Student: How does a binder cover a site where oily and aromatic side chains sit among charged and polar ones that need partners when buried? The target is a type II toxin-antitoxin system RelE/ParE family toxin from Gammaproteobacteria.

Its sequence is: MYKIELSTAAAKIYLRLPFSVRSQMDSRLQLLAQDPYARNNNIKLLTGEKGCYRLRVGDWRIIYEIVNDSLTIYVIKIGQRKEVYIHEDAPTDYLKK

The starting minibinder is: MSEAVKKMLEKYEKAAKKLPEEEGEELLDSFESPLDAMDPNDPASEEAMLNLAESIMKVALKQ

Predicted starting complex, target first:
Amino acid sequence: MYKIELSTAAAKIYLRLPFSVRSQMDSRLQLLAQDPYARNNNIKLLTGEKGCYRLRVGDWRIIYEIVNDSLTIYVIKIGQRKEVYIHEDAPTDYLKK
Amino acid sequence: MSEAVKKMLEKYEKAAKKLPEEEGEELLDSFESPLDAMDPNDPASEEAMLNLAESIMKVALKQ
């Protein structure tokens, strides 16, 4: 079983999540901990960042890496879809014309 | 509630007392979600959720 660890930034977001979101996120994370390589439509390998994955949970995205030497899933960032789009690859034409 | 869960809650209560009041309450409240998410019939689920809870507590205390 892999261990879940969080960056300071990710933990701060996690602690402020509404209960329903946090509970859903925890359910997804426990499955990831049991087999991080299991086929999952909510997981995507990020092409622009080596060794980073994205887990989708509703409107939220968890950015993480797998550290096999220590059997650790290191959560780098937690953000909403809108925030992740703006930071990484968000659509430039947000306004309807 | 299992003995391991009770022991982790005790750790959370102690950790919360080491934090500023608002941050301690935030940490304590956060424990509710791993409790809700764990499958009481699956020891692997309990282990994963308790490991997650401990990781959160340790980060909160590092400040």

Tutor: It has to combine packing with hydrogen bonding, here through its second and third helices. All structures and effects come from computational prediction, with nothing measured in a laboratory.

Student: What does S30->A do in the binder's helix 2?

Tutor: Predicted affinity falls sharply. Serine grazes target Y14, L15 and R22, and alanine still grazes L15 and R22. The missing hydroxyl may matter, but such faint contacts leave the large drop unexplained.

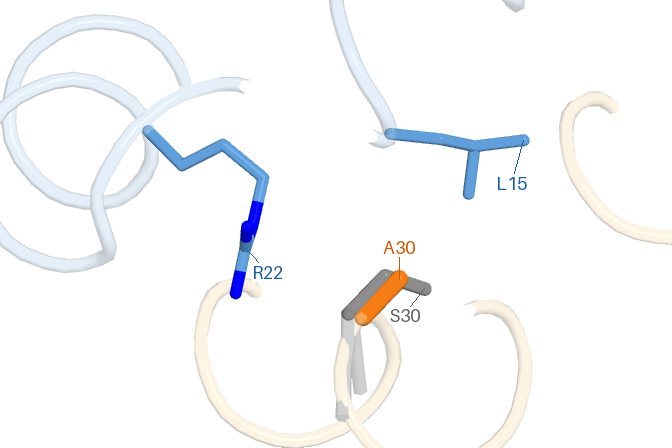
Binder S30->A beside target L15 and R22, with the old side chain gray, the new one orange and target residues blue. Here and below, any dashes link polar atoms that lie close in one sampled model; the text follows the consensus of the predictions, so the two can differ.

Student: And E26->L, in the same helix?

Tutor: It is predicted to be advantageous and becomes the working design. Glutamate lies against target L15 and forms a salt bridge with R16, whereas leucine simply rests against R16. Arginine's hydrocarbon stem may suit a nonpolar neighbor, which is cheaper to strip of water than a carboxylate.

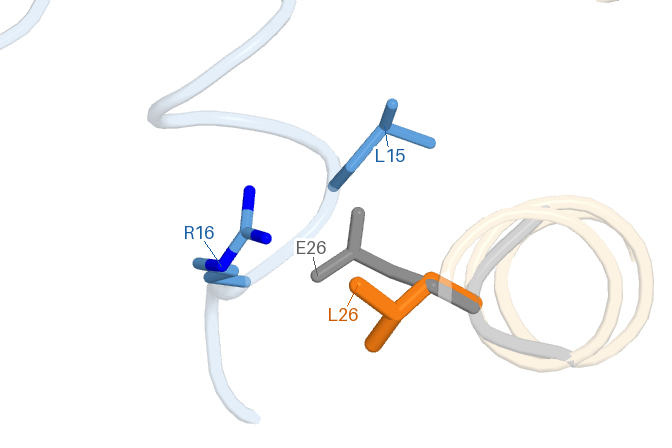
Binder E26->L beside target L15 and R16.

Student: What about I56->F in helix 3?

Tutor: This mutant is a much poorer predicted binder. Both residues meet target Y14 and L15, but phenylalanine trades L6 for A11, and binder S33 loses its hydrogen bond to Y14. The ring is probably too bulky for this hydrophobic patch.

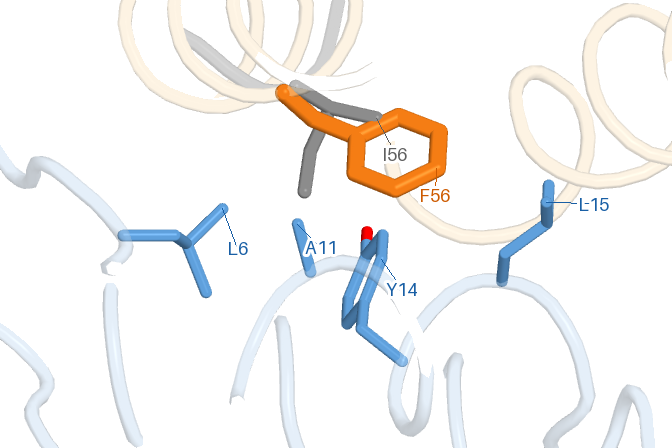
Binder I56->F among target L6, A11, Y14 and L15.

Student: Suppose L27->V and A37->G in helix 2 join E47->K in helix 3?

Tutor: Together they are predicted to be very damaging. Glycine gives up alanine's packing against target D26 and its backbone hydrogen bond to target Q30, while positions 27 and 47 keep their partners. Glycine may loosen the helix, though its effect is not isolated.

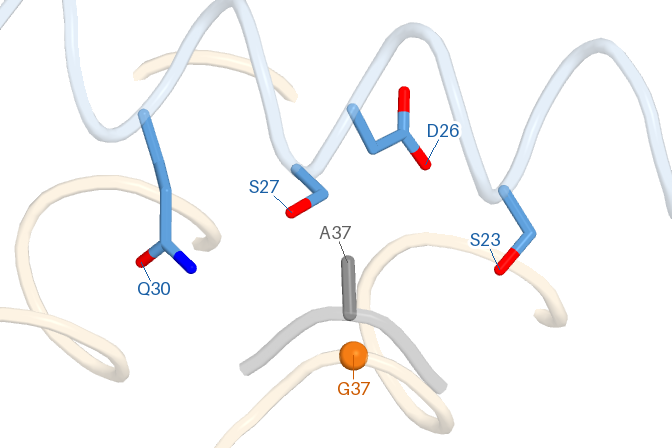
Binder A37->G near target S23, D26, S27 and Q30.

Student: How about P34->I and D36->S in helix 2, with A44->K in helix 3?

Tutor: Predicted affinity rises, and all three join L26 in the working design. Where proline only skims the target, I34 makes a backbone hydrogen bond to target D26. S36 keeps aspartate's contacts with target F19 and S23, and K44 settles against target M1 and Q34, which alanine hardly reaches. Replacing proline restores a backbone NH and may steady the helix, but no single change can take the credit.

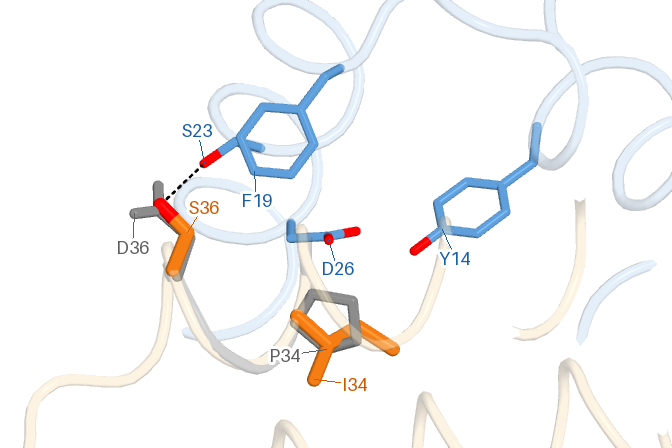
Binder D36->S and P34->I with target Y14, F19, S23 and D26.

Student: What follows from S30->H and I34->L, plus L52->A in helix 3?

Tutor: Predicted affinity falls steeply. No reliable bound arrangement emerges, so the new contacts are unknown. Histidine might crowd target R22, where S30 now sits, and alanine might leave a gap where L52 meets target I4 and D26.

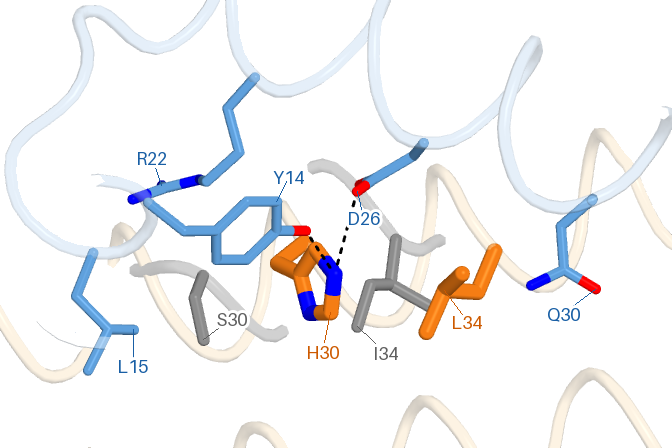
Binder S30->H and I34->L with target Y14, L15, R22, D26 and Q30.

Student: And S36->Y, with A48->Y and M49->H in helix 3?

Tutor: The result is a far poorer predicted binder, with no trustworthy placement on the target. In the working design, S36 fits against target F19 and S23, A48 against M1 and Q30, and M49 against D26 and Q30. Rings may overfill these spaces, but their effects cannot be separated.

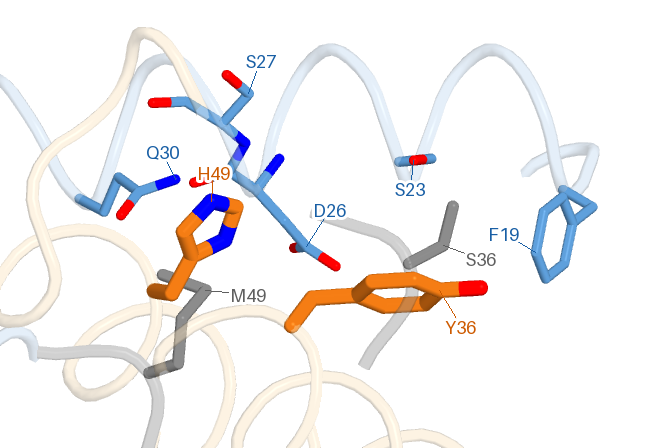
Binder S36->Y and M49->H, overlaid on the working design's pose, near target F19, S23, D26, S27 and Q30.

Student: What if L27->V and S30->A accompany A60->K in helix 3?

Tutor: That is predicted to be strongly damaging. V27 and A30 keep their predecessors' contacts. K60 leans on target L15, while binder I56 loses target L6 and L15. Lysine may disturb that packing, although S30->A alone is already costly in the starting design.

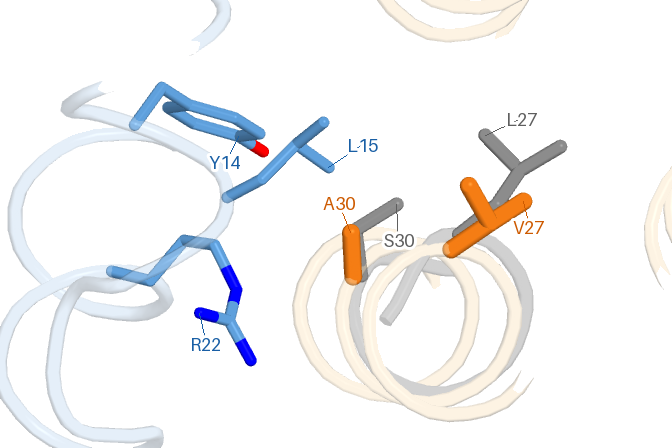
Binder S30->A and L27->V near target Y14, L15 and R22.

Student: Then what does S30->A alone do to the working design?

Tutor: Again, predicted affinity falls a long way. Alanine lies against target R22 just as serine does, so the contacts offer no explanation. Seeing this in both backgrounds suggests that the position prefers a small polar group.

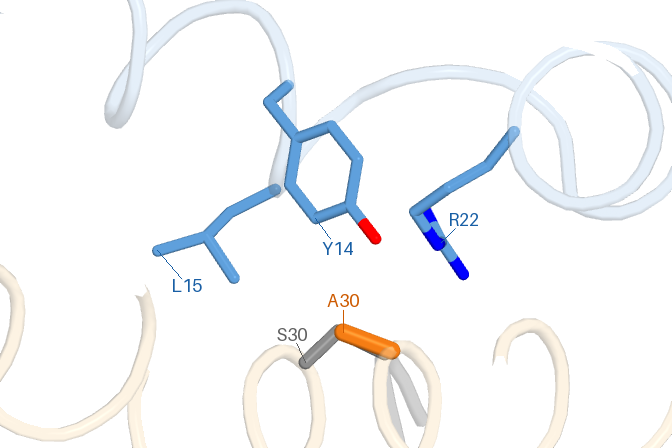
Binder S30->A near target Y14, L15 and R22.

Student: How does I56->V fare?

Tutor: It is predicted to be tolerated, without gain, so I56 stays. Valine loses target L6 but holds Y14 and L15. This patch seems to accept a slightly smaller branched side chain more readily than a ring.

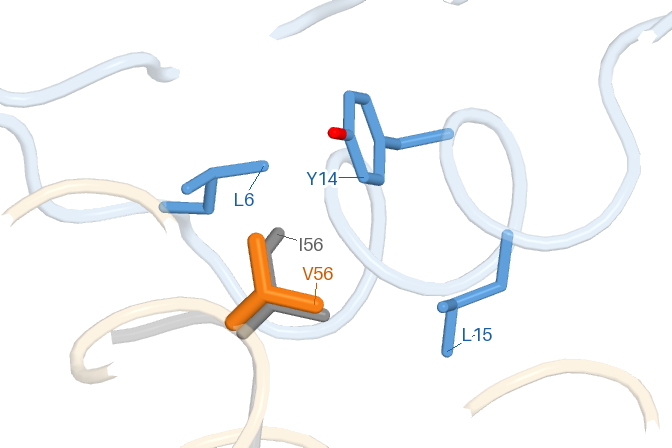
Binder I56->V with target L6, Y14 and L15.

Student: What about S30->Y, A37->K and E47->Y?

Tutor: They make a much poorer predicted binder, whose position on the target is uncertain. The original residues meet target R22, the D26, S27 and Q30 cluster, and M1, respectively. Crowding at the small S30 and A37 is a plausible but unproven cause.

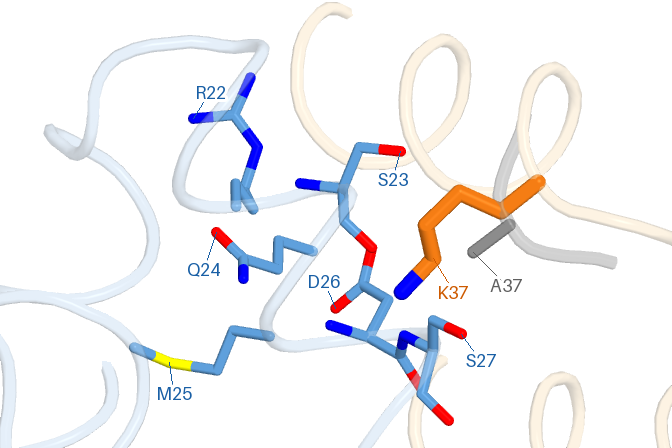
Binder A37->K, overlaid on the working design's pose, beside target R22 through S27.

Student: And M49->A?

Tutor: Predicted affinity is about level, and M49 is retained. Methionine covers target D26 and Q30, while alanine only brushes Q30. Contacts shift elsewhere, including a new one between binder L52 and target L29, which may compensate.

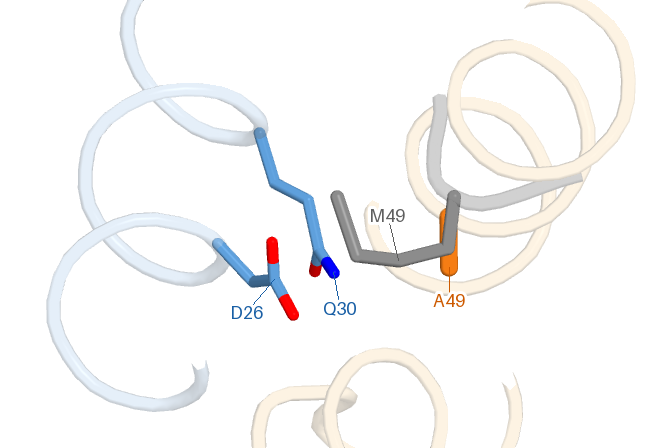
Binder M49->A beside target D26 and Q30.

Student: What happens with E32->Q in helix 2, M49->P, and Q63->R at the binder's tip?

Tutor: The combination is predicted to be severely damaging. Positions 32 and 63 make only glancing contact before and after. Proline keeps target Q30 but loses D26, and binder A37 loses target S27 and Q30. Since alanine is tolerated at 49, helix distortion by proline is a likelier suspect than the missing methionine, though the other changes may contribute.

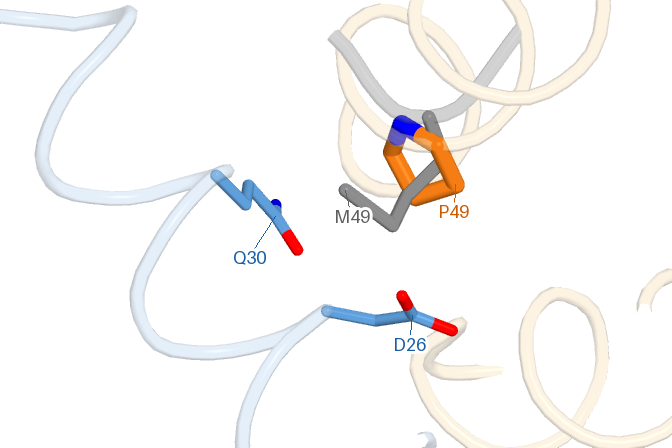
Binder M49->P beside target D26 and Q30.

Student: What does K18->E do in helix 1?

Tutor: The charge reversal is predicted to be tolerated, but brings no benefit and is not kept. Neither residue has a lasting contact with the target, which probably explains this.

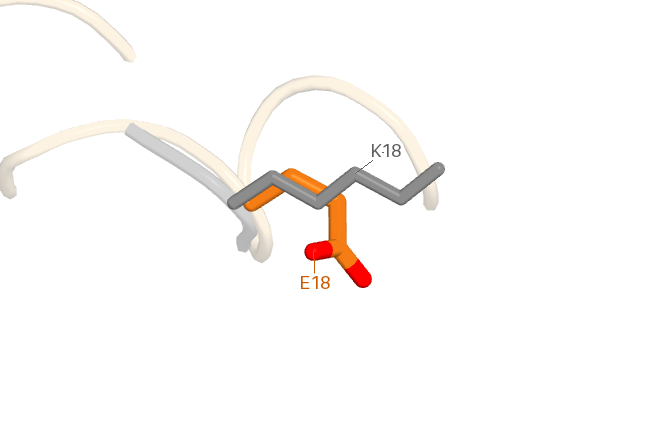
Binder K18->E, with no target residue near enough to draw.

Student: How about K44->R, L52->M and A60->N, all in helix 3?

Tutor: Predicted affinity falls greatly. R44 loses target Q34; M52 keeps target I4 but exchanges D26 for Y14 and L29; N60 rests on target L15. Meanwhile, binder S30, S33 and S36 each lose packing. Repacking helix 3 may unseat helix 2, but no change is isolated.

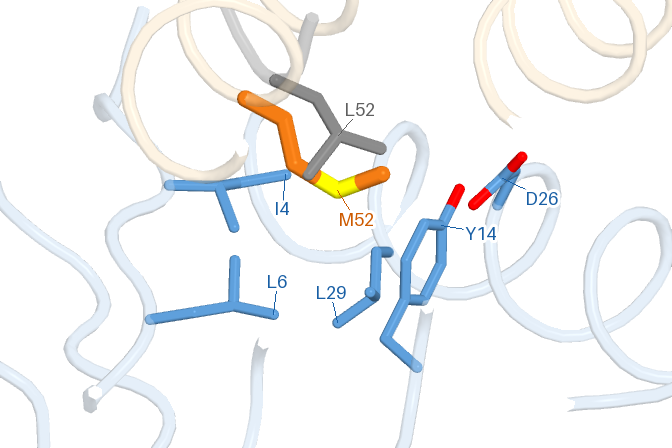
Binder L52->M among target I4, L6, Y14, D26 and L29.

Student: And K58->R in that helix?

Tutor: Predicted affinity hardly moves, so K58 remains. Both residues are positive, and neither engages the target consistently. A salt bridge appears between binder E23 and target R16 without evident benefit.

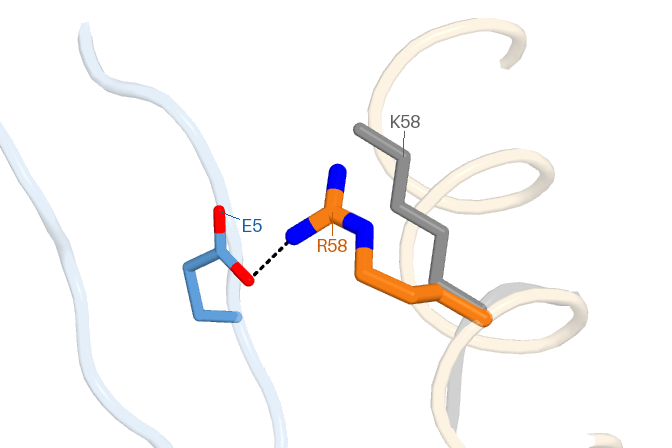
Binder K58->R near target E5.

Student: What does A37->Y do?

Tutor: It yields a far poorer predicted binder. Tyrosine keeps target S27 but loses the packing with D26 and the backbone hydrogen bond to Q30. Its bulk likely holds the helices apart.

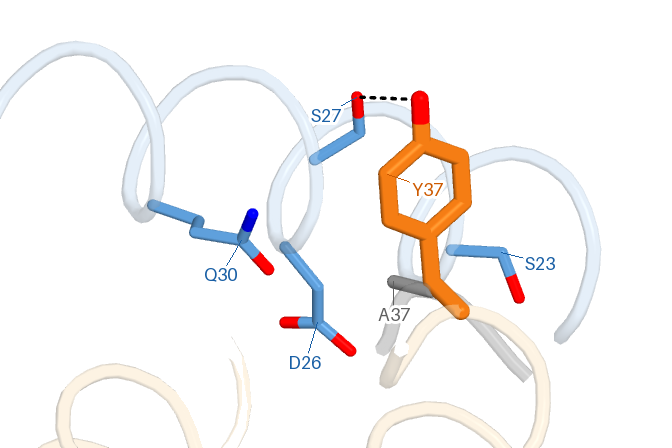
Binder A37->Y near target S23, D26, S27 and Q30.

Student: Where does that leave the working design?

Tutor: The best design overall carries E26->L, P34->I, D36->S and A44->K. It is a far better predicted binder than the start, with a confidently modelled interface.

Its sequence is: MSEAVKKMLEKYEKAAKKLPEEEGELLLDSFESILSAMDPNDPKSEEAMLNLAESIMKVALKQ

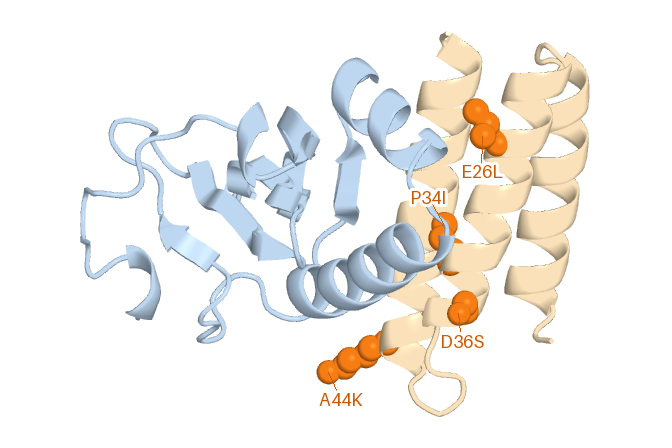
The final complex, with the target pale blue, the binder pale orange and side chains that differ from the start as orange spheres.

Student: So what does this target want from a binder?

Tutor: On helix 2, the predictions favor small residues against the target's helix: serine at 30 and alanine at 37, alongside S33 hydrogen bonding to target R22 and D26, and S36 to target S23. They prefer leucine to glutamate at 26, and support I34, S36 and K44 as a set.

On helix 3, the modelled interface uses nonpolar A48, L52, I56 and V59 for packing, with S45 hydrogen bonding to target Q30 and S55 to the backbone of target I4. Position 56 suits a branched aliphatic side chain, while 49 can shrink to alanine.

The predictions argue against removing the hydroxyl at 30 or placing rings at 37 or 56. Less certainly, because those changes come in combinations, they also discourage glycine or proline within the contacting helices.